# Minibinder designs against a bacterial RNA-binding S4 domain-containing protein

A lysine on a loop of the target, a bacterial RNA-binding S4 domain-containing protein, marked the binding site, which mixed arginines with nonpolar side chains. All structures and binding effects described here were computed, and none was measured.

Target sequence: MADSPDSVRLDKWLWAARVFKTRGLAADACDGGKVDVNDQAAKPAKALRPGDVLRVTLRAGRKRILKVAALDDRRGPPARARALFADLTPPEPPRSRGAPPSARPPGAGRPTKRERRAIARLRGW

Starting 64-residue binder: QNLAGYDPNSDEYQREMTKKMRRVIRAFRRGGLDAARAVIAADPAIRQMWAEDPDWNFEYDMAQ

Computed backbone of the complex, before any changes:
Amino acid sequence: MADSPDSVRLDKWLWAARVFKTRGLAADACDGGKVDVNDQAAKPAKALRPGDVLRVTLRAGRKRILKVAALDDRRGPPARARALFADLTPPEPPRSRGAPPSARPPGAGRPTKRERRAIARLRGW
Amino acid sequence: QNLAGYDPNSDEYQREMTKKMRRVIRAFRRGGLDAARAVIAADPAIRQMWAEDPDWNFEYDMAQ
């Protein structure tokens, strides 16, 4: 239903942005209340616009925060998908590389992350 | 359900792969990451899709 260049359906955009592996999984997440747009739970057909802020709920209550930078309803290569959003999610504990993160200050320890998560929830992050 | 050679943008691929991925998510809910990884490892189409972008897609796909 969001066919105009000014908007794209939430489920198609999530898939195009490679947030979900398939369009059906994106729709399932929306129907399950796992995706908020601007602090409101959104249905798969929700029309997205640039600047919208998405929160995708992960397991254990973690959230990813994505700001819509561009619209697309087709899934292209990873570089094109990365151009569709700005990832505003605070850094998470190492799952990536397995390599030692040398740039992270120690002062961003566990209590701060818990506090920031609570604040983000209140602010819609 | 062998999906090798299908166009990933096609509705047929998306429908079939969504069914496969729902099994992964159900396994995760029952037995955690080990169970989900076992389902992924047992299906070449799922393995291939998961291996292409594992780091940035893994958390979102497991959030279901």

Each design was made from, and compared with, the best one so far, called the parent.

## 1. N57→Y + D61→T

In the binder's C-terminal loop, N57 had no steady partner and D61 lay against target K21. The swaps were expected to leave affinity about intact and were not kept. Y57 met target V19, L58 and R64, while T61 only grazed L25, so a gain may have offset a loss.

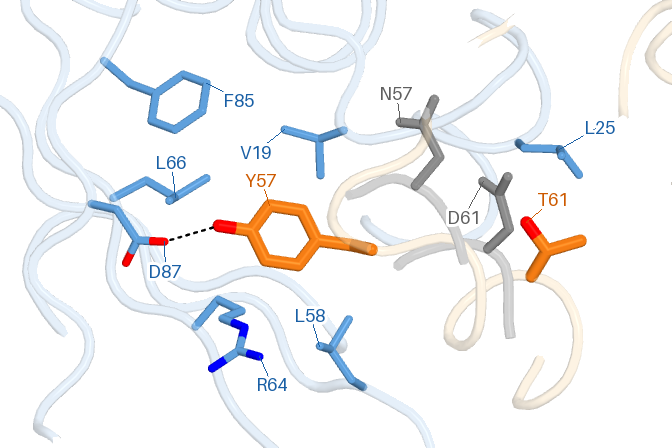
N57→Y + D61→T near target V19, L25, L58 and R64, with old side chains gray, new ones orange and target residues blue. Each close-up shows one of several predicted models, with close polar atoms joined by dashes; the text follows the consensus of the predictions, so the two can differ.

## 2. Q14→R

Q14, in the binder's first helix, touched target W15, T22 and R23 and hydrogen-bonded to the R23 backbone. Predicted binding deteriorated sharply, and the parent stayed. No reliable pose emerged; a longer, positive side chain probably fitted poorly beside R23.

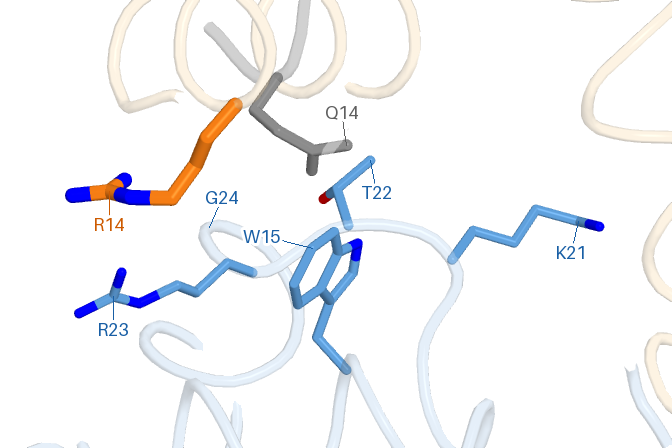
Q14→R with target W15, T22 and R23.

## 3. M49→N + W56→S

Binder M49, in the third helix, rested on target K21, and loop residue W56 on target R18. The pair outperformed the parent in the prediction and was carried forward. In a shifted pose, S56 lay against K21, while N49 and the binder's D53 backbone hydrogen-bonded to it. Polar partners plausibly suited the lysine's charged tip, though neither swap was tested alone.

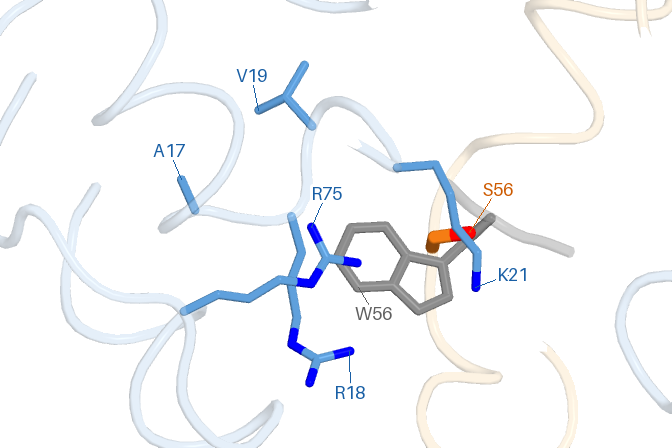
W56→S with target R18, K21 and R75.

## 4. N57→D + E59→F

Binder N57 brushed target R18, V19 and R64, and nearby E59 formed a salt bridge with target R123. Expected affinity hardly moved, so the parent stood. D57 made a backbone-to-backbone hydrogen bond with target V19, and F59 touched L122. Lost salt bridges, including one from binder D53 to target K21, may have cancelled these gains.

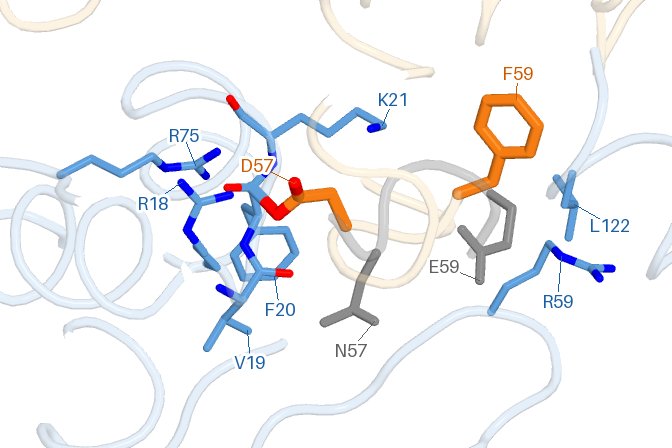
N57→D + E59→F with target V19, K21 and L122.

## 5. M17→Q

M17, in the binder's first helix, sat against target T22. Modelled binding deteriorated, and the swap was dropped. Q17 scarcely reached T22, suggesting that methionine's nonpolar chain covered the threonine better than an amide could.

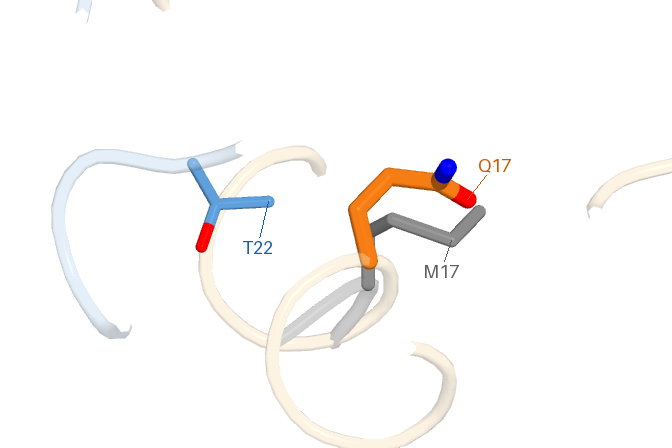
M17→Q with target T22.

## 6. Q64→F

The binder's last residue, Q64, had no lasting target contact in this parent. The swap roughly matched the parent in predicted binding and was set aside. F64 leaned on target R59, but a contact at a probably mobile chain end may have been worth little.

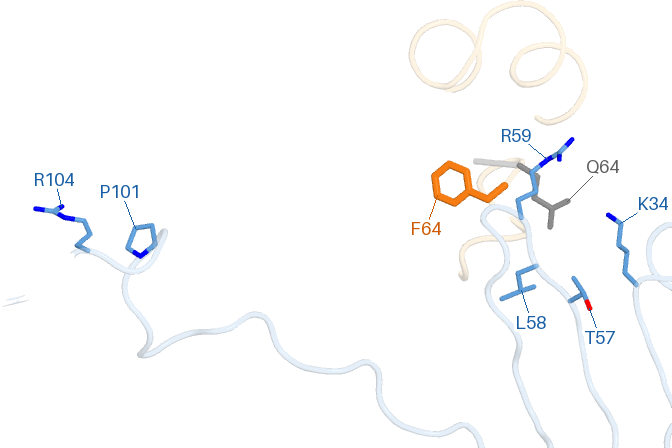
Q64→F with target K34, L58 and R59.

## 7. T18→Q + F58→D

Binder T18, in the first helix, hydrogen-bonded to target T22 and touched G24; loop residue F58 covered target K21 and L25. The swaps were expected to lower affinity greatly and were discarded. The binder could not be placed with confidence. Crowding at G24, lost nonpolar packing, or both could have been responsible.

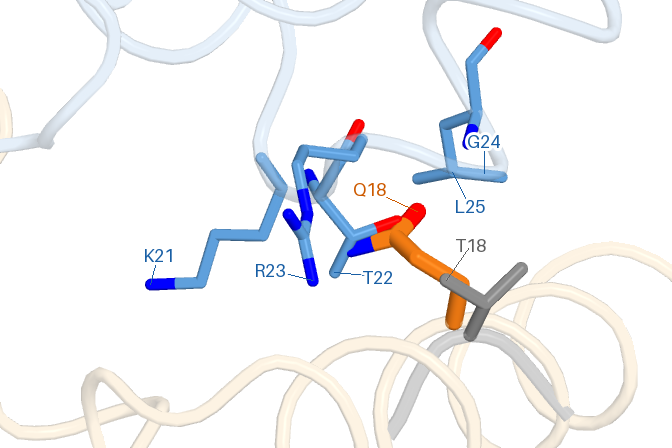
T18→Q laid onto the parent's pose, with target T22, G24 and L25.

## 8. W50→Q + E59→P

Binder W50, in the third helix, touched target L122, and E59 paired with target R123. Computed binding improved, and this design became the parent. Q50 hydrogen-bonded to target K21, P59 had no steady partner, and binder M62 gained packing with target F20. Trading contacts with the target's tail for the K21 loop may have helped, but the credit belonged to the pair.

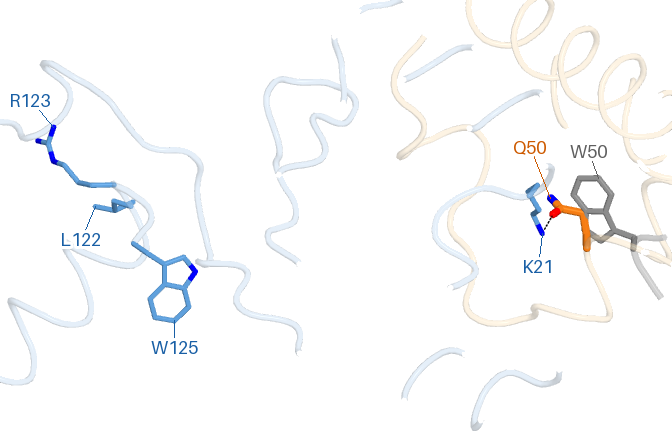
W50→Q with target K21, L122 and R123.

## 9. F28→Y + F58→L

Binder F28, in the first helix, lay on target R59, and F58 on target K21 and L25. The pair fell far short of the parent in the prediction and was dropped. The binder adopted a different pose, with Y28 at target V53, K67 and L88 and its own L58 at target R82. One or both phenylalanines probably supported the earlier arrangement.

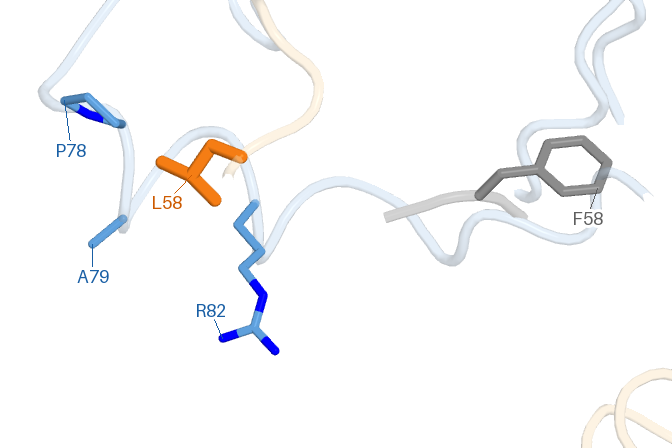
F58→L with target P78, A79 and R82, the parent laid onto the new pose.

## 10. N49→V + M62→Y

Binder N49 hydrogen-bonded to target K21, and loop residue M62 touched target F20. Affinity was expected to stay about the same, and the parent remained. V49 gave up the hydrogen bond, while Y62 made one to the target's V19 backbone and contacted F20 and L58. The changes may have balanced.

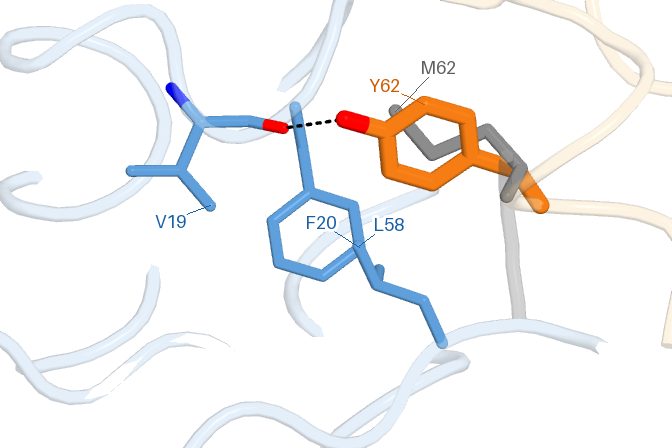
M62→Y with target V19, F20 and L58.

## 11. T18→D

Binder T18 still bonded to target T22 and sat against G24. Predicted binding deteriorated steeply, so threonine stayed. D18 kept a hydrogen bond to T22 but left G24, and binder D61 lost its salt bridge to target R62. The bond alone was apparently insufficient; this spot seemed to favor a small, uncharged residue.

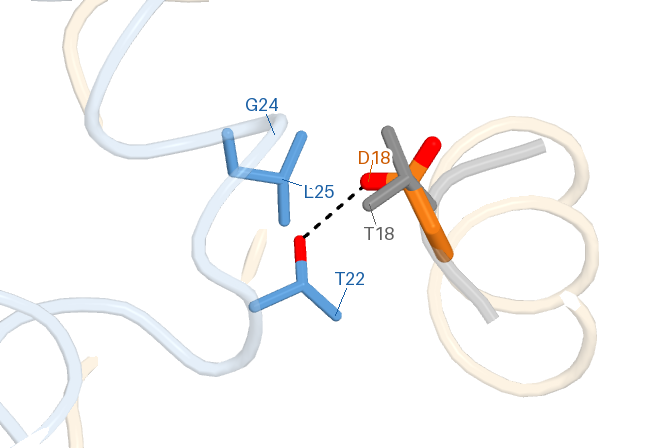
T18→D with target T22, G24 and L25.

## 12. M21→F

M21, in the binder's first helix, nestled against target K21 and L25. The swap underperformed the parent in modelled binding and was not kept. F21 retained both contacts and reached target T22, but binder M17 lost its hold there. The rigid ring probably displaced a useful neighbor.

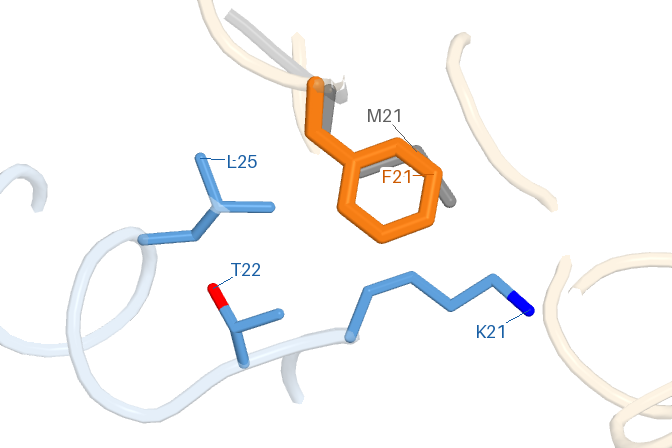
M21→F with target K21, T22 and L25.

## 13. N57→V

Binder loop residue N57 had no stable target contact. The swap was expected to raise affinity and was carried forward. V57 paired backbones with target V19 and packed against V19, F20 and L58, while binder S56 gained a hydrogen bond to the target's R18 backbone.

Valine favors extended backbones and likely joined that pairing to nonpolar packing. Tyrosine and aspartate here had each supplied only one of these features, although in other parents and alongside second swaps.

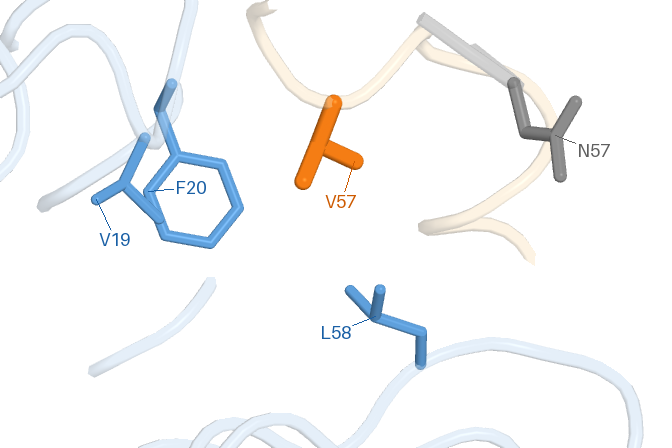
N57→V with target V19, F20 and L58, the earlier binder laid onto the new pose.

## 14. V57→F + D61→E

Binder V57 occupied the target's V19, F20 and L58 patch; D61 paired backbones with target R59 and formed salt bridges with R59 and R62. Computed binding persisted nearly unchanged, and the parent stayed. F57 kept valine's contacts and added target V56, R62 and R64, whereas E61 held only the R62 bridge. Broader packing perhaps compensated for releasing R59.

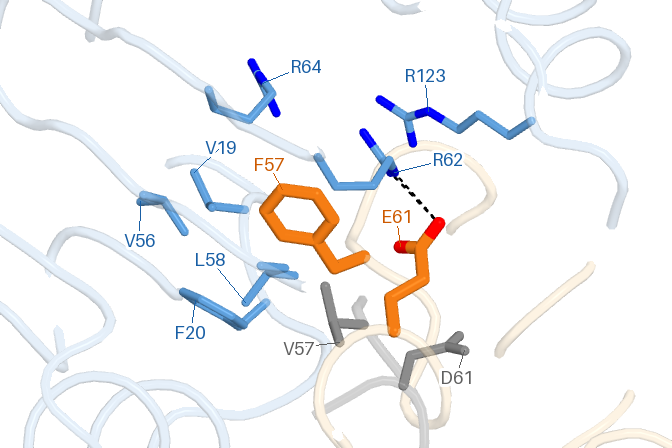
V57→F + D61→E with target V19, F20, L58 and R62.

## 15. S56→E + Y60→W

In the binder's loop, S56 touched target F20 and K21 and hydrogen-bonded to R75 and the R18 backbone; Y60 bonded through its backbone to target R59. The pair was predicted to underperform the parent by a wide margin and was discarded.

W60 kept its backbone bond, and E56 formed salt bridges with target K21 and R75. However, binder Q50 and D53 lost their hydrogen bonds to K21, and D53 its bridge to R75. Glutamate may have competed with this network, though tryptophan's bulk could also have contributed.

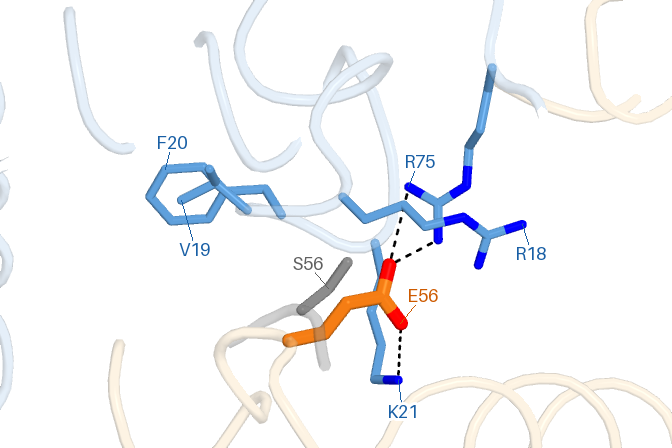
S56→E with target R18, K21 and R75, the parent laid onto the new pose.

## 16. Q50→D

Binder Q50 hydrogen-bonded to target K21. The swap was expected to leave affinity essentially intact and was not adopted. D50 formed salt bridges with target K21 and R121, but binder N49 and S56 lost hydrogen bonds to target K21 and R75, respectively. One polar arrangement seemingly replaced another of similar value.

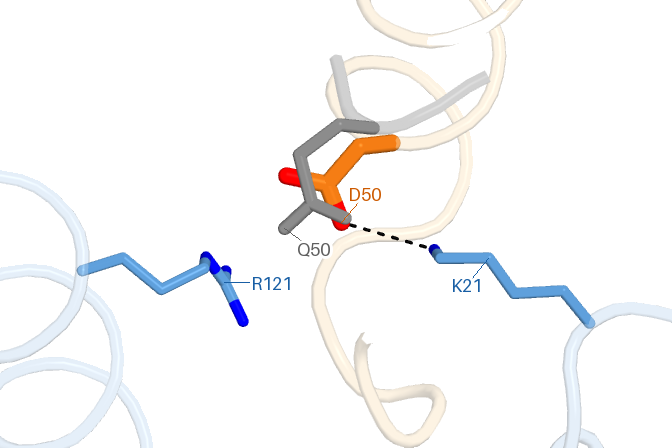
Q50→D with target K21 and R121, the parent laid onto the new pose.

## The best design and what the target favored

Design 13 was the best overall, carrying M49→N + W50→Q + W56→S + N57→V + E59→P. Its predicted binding was far better than the starting binder's, and its interface was modelled with confidence.

Final sequence: QNLAGYDPNSDEYQREMTKKMRRVIRAFRRGGLDAARAVIAADPAIRQNQAEDPDSVFPYDMAQ

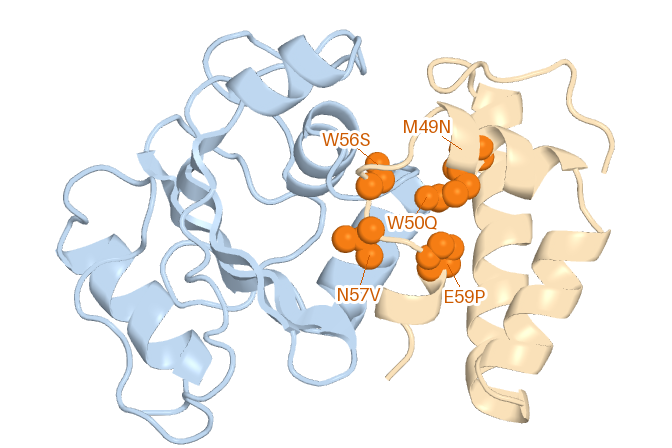
The final complex, with the target pale blue, the binder pale orange and side chains that differ from the start as orange spheres.

The predictions favored keeping the binder's first helix as it began: Q14 bonding to the target's R23 backbone, small neutral T18 beside target T22 and G24, and flexible, nonpolar M17 and M21 over target K21, T22 and L25. Around target K21 they favored polar binder residues at 49, 50 and 56, although valine at 49 was tolerated alongside M62→Y. Binder position 57 did best with a nonpolar side chain against target V19, F20 and L58 and its backbone paired with V19.

They disfavored arginine at binder position 14, glutamine at 17, aspartate at 18 and phenylalanine at 21. Paired swaps also cautioned against replacing binder F28 or F58, or enlarging S56 and Y60 together. Despite the site's many positive residues, new salt bridges brought no predicted gain where existing hydrogen bonds were lost.